# Changing an antibody Fv against a HeH/LEM domain-containing protein

The target was a HeH/LEM domain-containing protein from Burkholderiales: MEQVETMKVKSSDSATQGDFVLINKSDFNAEVHELFDPNGVTKKAMNVEEIKAALAAKNIVIPDGVTKKADLQALLDAANQENK

The starting Fv, numbered sequentially along each chain, was: VH: DVQLQESGPSLVKPSQTLSLTCSVTGDSISGKIWSWIRKFPGNRLEYMGYVLSESIKYYNPSLKSRISITRDTSKNQYYLDLNSVTTEDTATYYCANFFFNYWGQGTLVTVSA VL: DIVLTQSPATLSVTPGNSVSLSCRASQSVQNYLHWYQQKSHESPRLLIKAASTLESGIPSRFSGSGSGTDFTLSINSVETEDFGMYFCQQRGTNLTTFGGGTKLEIK

The predicted pose of the binder on its target:
Amino acid sequence: MEQVETMKVKSSDSATQGDFVLINKSDFNAEVHELFDPNGVTKKAMNVEEIKAALAAKNIVIPDGVTKKADLQALLDAANQENK
Amino acid sequence: DVQLQESGPSLVKPSQTLSLTCSVTGDSISGKIWSWIRKFPGNRLEYMGYVLSESIKYYNPSLKSRISITRDTSKNQYYLDLNSVTTEDTATYYCANFFFNYWGQGTLVTVSA
Amino acid sequence: DIVLTQSPATLSVTPGNSVSLSCRASQSVQNYLHWYQQKSHESPRLLIKAASTLESGIPSRFSGSGSGTDFTLSINSVETEDFGMYFCQQRGTNLTTFGGGTKLEIK
């Protein structure tokens, strides 16, 4: 009898399911699932349009000439850090 | 604890470049956004711009032809250069972080013949 | 640019009384409006962020309200340490700007 391989993904309803659920590895779909990391924040790579939308939601003016994804991501990362 | 301190000349002649240093202690400047603000006589505050890196900088459009904000991560400092100053540039200059919850003490710069 | 108009320019109050300071934006800034105190010979100090959120370490007699274009900073039972300048600041989609300030002084 073969064991079905499973993986942990982030729960969509942590109140009823806990922090993660098990799915078959063959059912993983990165468009709807996020890997669960119990020791860290789940990270999802953003495309340029998502980064721009996040910056706009924080009211951050993108400087002229800042067009590369890596530079936009650096700006968003810096803006997301809380200063004490 | 993060601390910011402005340094530079207190008197600059018209047409010269005003150059200031912000020294940051208690945290690295790398990966963070750092700002310059000035306060004119009469209590008007003006945001001048920010630097994140050599390629990621923002300048107030009213200053864009005259301002440069740069940094040196090895010294944990960032800098303001304002070219072609006039008496209208007389102000107290502050360095601050992006969210303005940390400010330097401010340094008064007088532009006078 | 978004213009922030603060009123009154000067507010005289006897300690123990309550006051309200106004900030009006020329267009909506949603709740991205912040309040600062600046006493003589000091740097600005953040009091209220996002219109109504009290900054850590700020006394609870300070409160903020409003959204869109009309904002109010309230000080319940003014203390002598509260005298000084108060500025509003917006962080909208445009260049961040400051109001002209309200001077709170002893009556």

All structures and outcomes described here were predicted by computation rather than measured.

## Heavy-chain F98R

Scoring heavy-chain F98R suggested poorer binding to the target. In CDR-H3, the phenylalanine had rested against target I60, whereas the arginine variant could not be placed reliably. A charge may have suited that hydrophobic neighbour poorly, and the starting Fv remained the working design.

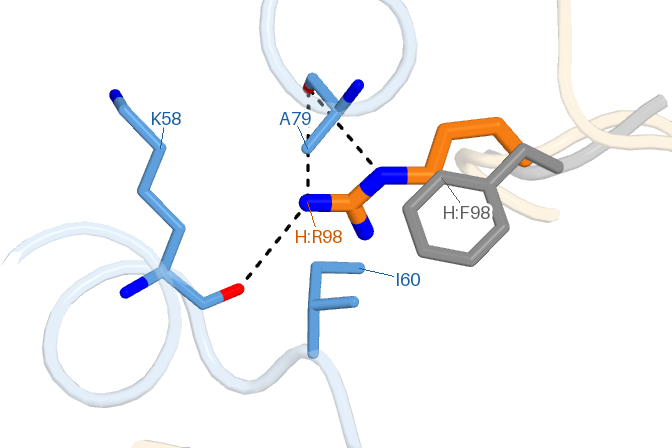
Heavy-chain F98R near target K58, I60 and A79, with the old side chain in gray, the new one in orange and target residues in blue. Dashes in these pictures mark polar contacts in a single prediction; only those that persist from model to model count as bonds in the text.

## Light-chain Y32F

Introduced into this binder, light-chain Y32F was a neutral change for predicted binding. The CDR-L1 tyrosine had touched target N59 and hydrogen-bonded to the backbone of target A57. Phenylalanine, lacking the hydroxyl, kept only the N59 contact, so the bond apparently contributed little. The change was not kept.

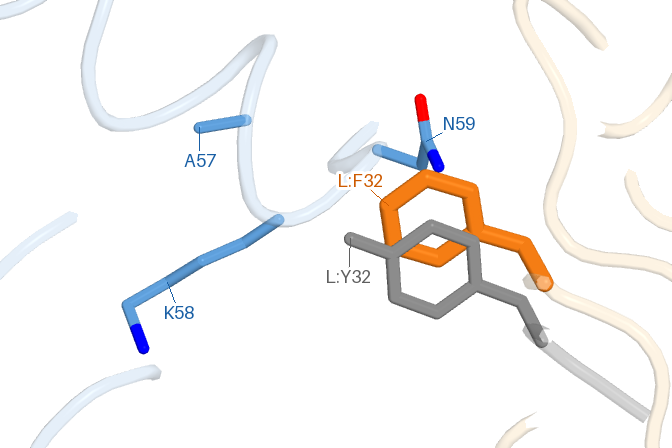
Light-chain Y32F with target A57, K58 and N59.

## Light-chain Y32K

Light-chain Y32K was predicted to be neutral for binding. Lysine also lost the bond to target A57 while still lying against target N59. Its long side chain seemed an adequate substitute for the ring but offered no advantage, so tyrosine stayed.

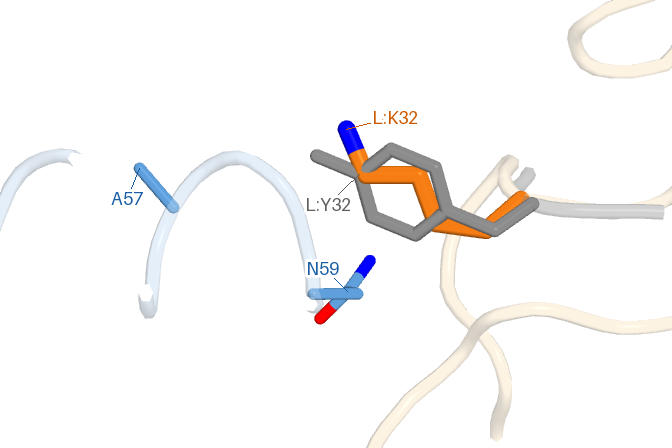
Light-chain Y32K beside target A57 and N59.

## Heavy-chain K32R

The heavy-chain K32R variant and the working design were expected to bind about equally. The CDR-H1 lysine had grazed target A78 and Q81, and arginine only brushed Q81 and E82. Exchanging these positive side chains produced no firm interaction, and the change was set aside.

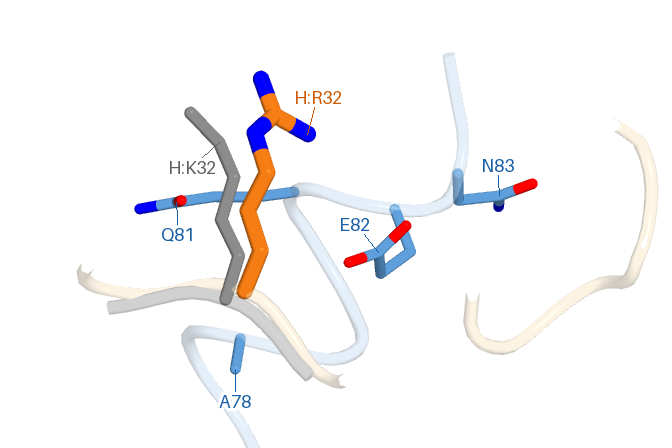
Heavy-chain K32R with target A78, Q81, E82 and N83.

## Light-chain Q30N

With light-chain Q30N, the binder was modelled to bind the target as before. Neither glutamine nor the shorter asparagine made a consistent target contact from this CDR-L1 position, which probably explained the indifference. Glutamine was retained.

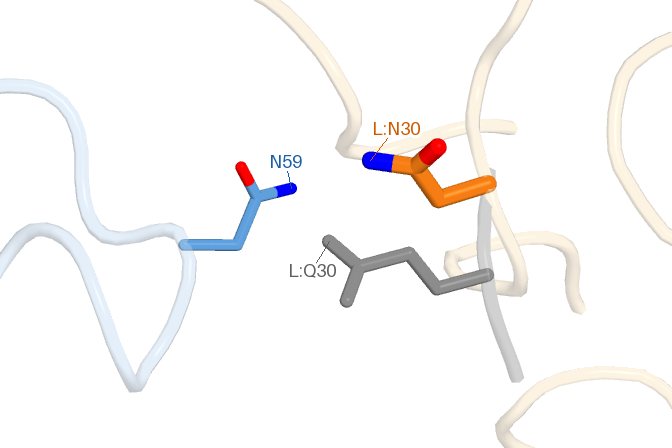
Light-chain Q30N shown with target N59.

## Heavy-chain K32V

For heavy-chain K32V, the computed verdict was an equivalent binder. Valine replaced lysine's glancing contacts with packing against target E82, and heavy-chain S55 gained a hydrogen bond to target D71. These added contacts brought no clear benefit, and the change was not adopted.

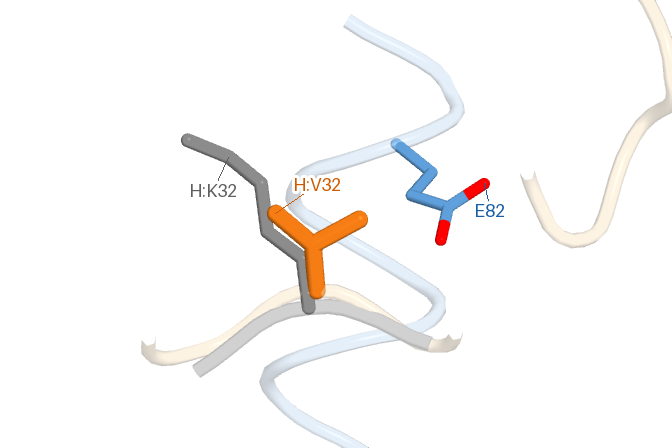
Heavy-chain K32V near target E82, with the old binder laid onto the new pose.

## Heavy-chain Y58S

Scoring heavy-chain Y58S suggested better binding to the target. The CDR-H2 tyrosine had lain against V61 and P63 in a target loop, while serine reached only P63. Elsewhere, heavy-chain Y50 lost its contact with target P63, and heavy-chain S55 formed a hydrogen bond to target D71.

Removing the bulky ring may have let CDR-H2 settle more comfortably. The new bond was unlikely to be the whole explanation, since it had also appeared with heavy-chain K32V. This variant became the working design.

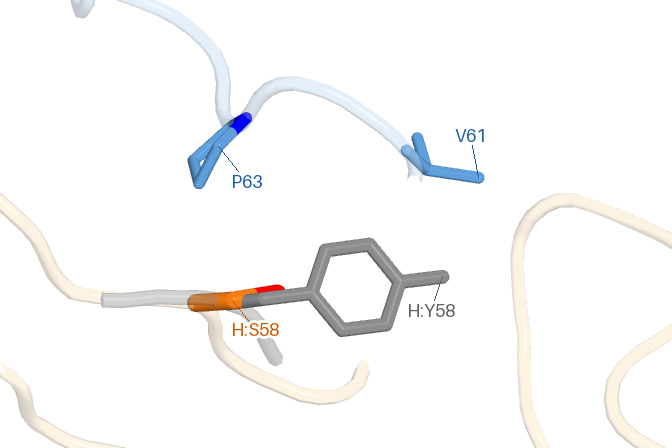
Heavy-chain Y58S beside target V61 and P63.

## Heavy-chain I33R

Introduced into the working design, heavy-chain I33R was a predicted improvement for binding. The CDR-H1 isoleucine had touched target A78. Arginine instead lay along E82 in a target helix, forming a salt bridge and a backbone hydrogen bond with it. Heavy-chain K32 also settled against E82, while heavy-chain F98 left target I60.

Pairing a long, positive side chain with the glutamate plausibly outweighed the lost hydrophobic contacts. The change was carried forward alongside heavy-chain Y58S.

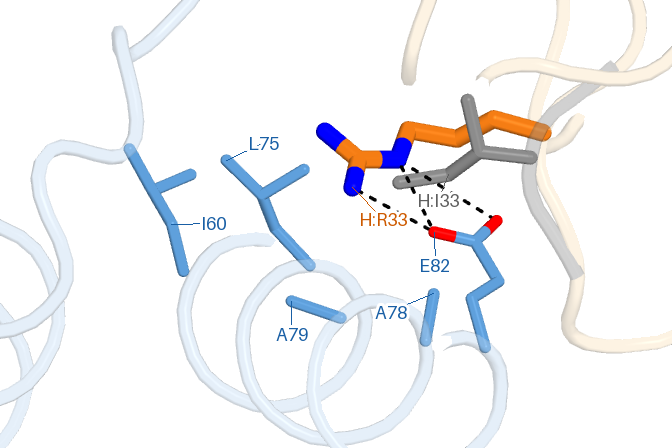
Heavy-chain I33R with target I60, L75, A78, A79 and E82.

## Heavy-chain F98K

Heavy-chain F98K was unfavorable for predicted binding. Phenylalanine by now only skimmed target E82, as did lysine, so the contacts did not explain the loss. Since arginine had also fared poorly here, the ring may have supported the shape of CDR-H3, or a positive charge may have been unwelcome. Phenylalanine stayed.

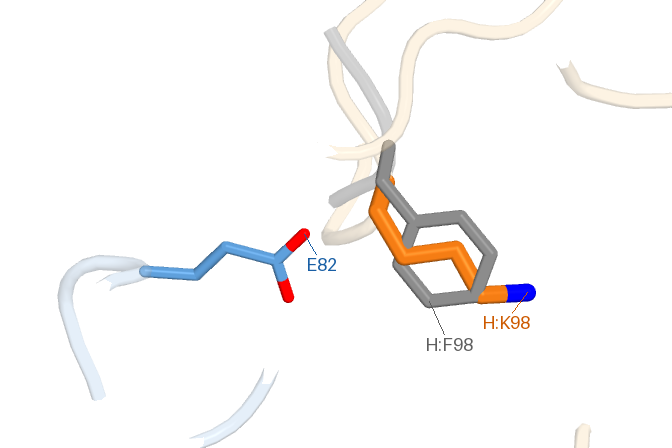
Heavy-chain F98K near target E82.

## Heavy-chain S58L

Set against the working design, the heavy-chain S58L variant was expected to bind about the same. Leucine kept serine's contact with target P63 and regained the one with V61. The earlier gain at this position therefore seemed to come from removing tyrosine more than from anything particular to serine. Serine was kept.

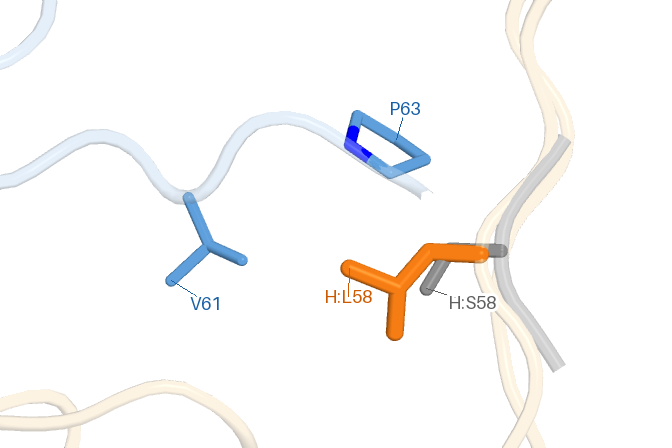
Heavy-chain S58L with target V61 and P63.

## Heavy-chain S53N

Carrying heavy-chain S53N, the binder was predicted to engage the target as before. The CDR-H2 serine had made no lasting contact, and asparagine only just reached target A74. Heavy-chain S55 lost its hydrogen bond to target D71 without evident cost, again suggesting a minor role for that bond. The change was dropped.

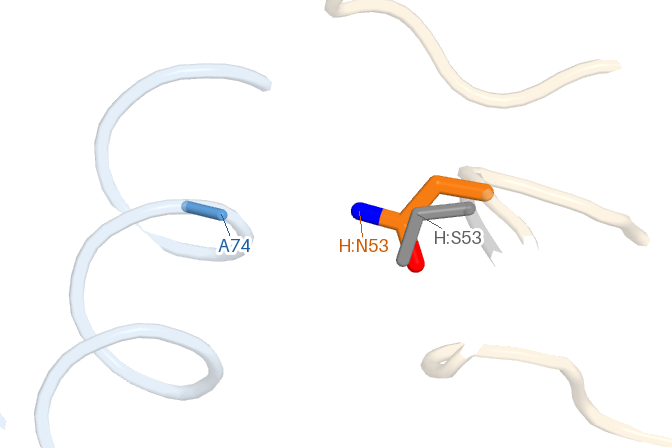
Heavy-chain S53N beside target A74.

## Heavy-chain K57F

The computed verdict on heavy-chain K57F was an equivalent binder. Lysine and phenylalanine both had only marginal contact with target P63, so this CDR-H2 position was probably too peripheral for charge or aromaticity to matter. The working design kept lysine.

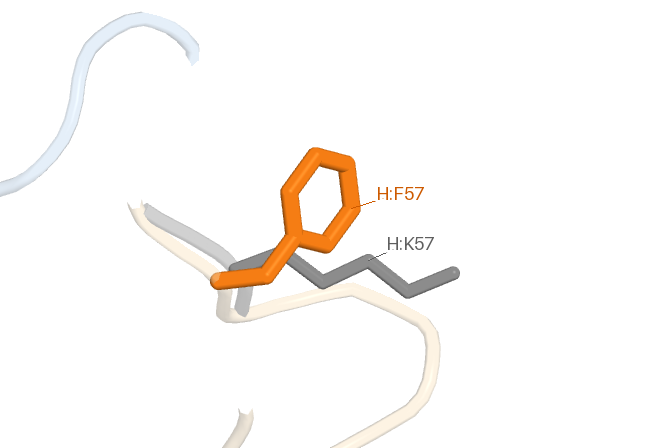
Heavy-chain K57F, with no target residue close enough to be drawn.

## Heavy-chain F99K

Scoring heavy-chain F99K suggested unchanged binding to the target. The CDR-H3 phenylalanine had leaned on target E82 and N83. Lysine kept the E82 contact and hydrogen-bonded to N83, while heavy-chain R33 gained contact with target L75. These interactions may have offset the loss of the ring, but the change was not carried forward.

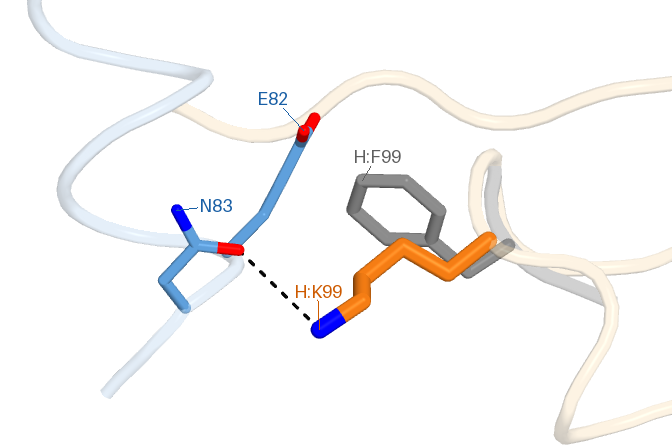
Heavy-chain F99K with target E82 and N83.

## Heavy-chain L52F

Introduced into this binder, heavy-chain L52F was a large setback for predicted binding. The CDR-H2 leucine had nestled against L75 and A78 on a helical face of the target, and the variant gave no dependable pose. The larger, rigid ring may not have fitted there, despite being hydrophobic too. Leucine was retained.

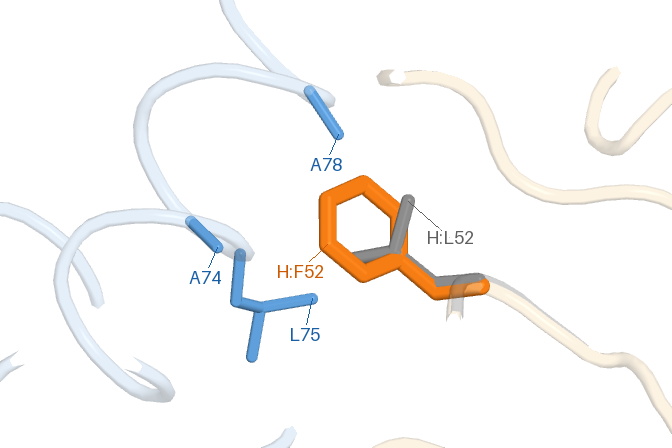
Heavy-chain L52F with target A74, L75 and A78, the variant laid onto the earlier design's pose.

## Heavy-chain R33K

Heavy-chain R33K was computed to be unfavorable for binding. Lysine preserved arginine's packing, salt bridge and backbone hydrogen bond with target E82. Heavy-chain L52 and I56 gained contacts with target A74 and L75, respectively, but heavy-chain K64, in the framework, lost its salt bridge to target D64.

The shorter lysine may have shifted the binder at that bridge's expense, or held the glutamate less well than arginine's broad guanidinium group. Arginine stayed.

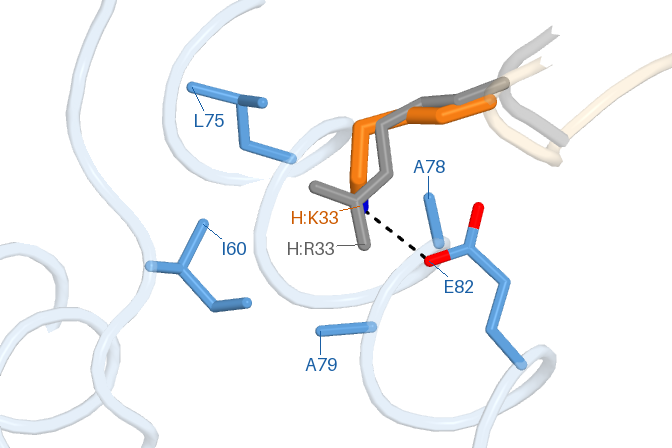
Heavy-chain R33K with target I60, L75, A78, A79 and E82.

## The design with heavy-chain I33R/Y58S

The best design overall carried heavy-chain I33R/Y58S. It was predicted to bind far better than the starting Fv, with moderate confidence in its modelled interface.

Its sequence was: VH: DVQLQESGPSLVKPSQTLSLTCSVTGDSISGKRWSWIRKFPGNRLEYMGYVLSESIKSYNPSLKSRISITRDTSKNQYYLDLNSVTTEDTATYYCANFFFNYWGQGTLVTVSA VL: DIVLTQSPATLSVTPGNSVSLSCRASQSVQNYLHWYQQKSHESPRLLIKAASTLESGIPSRFSGSGSGTDFTLSINSVETEDFGMYFCQQRGTNLTTFGGGTKLEIK

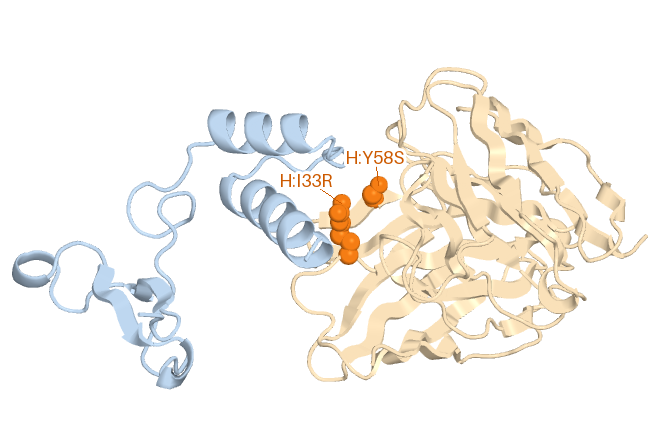
The whole final complex, with the target in pale blue, the binder in pale orange and the side chains of heavy-chain I33R/Y58S as orange spheres.

## What this target wanted from a binder

The predictions favored an interface carried mainly by the heavy chain. Target E82 was best met by arginine at heavy-chain position 33, with heavy-chain K32 and F99 also lying against it. Positive charge alone seemed insufficient at position 33, because lysine fell short.

In CDR-H2, the predictions favored leucine at heavy-chain position 52 against target L75 and A78, and serine or leucine over tyrosine at position 58 beside target P63. Heavy-chain I56 met target V66 and D71, heavy-chain K64 paired with target D64, and light-chain N94 touched target V61, although none of these binder positions was varied.

Light-chain positions 30 and 32 and heavy-chain positions 32, 53, 57 and 99 tolerated the changes tried without benefiting. The predictions argued against phenylalanine at heavy-chain position 52 above all, and also against a positive side chain in place of heavy-chain F98, even when that ring made little contact with the target.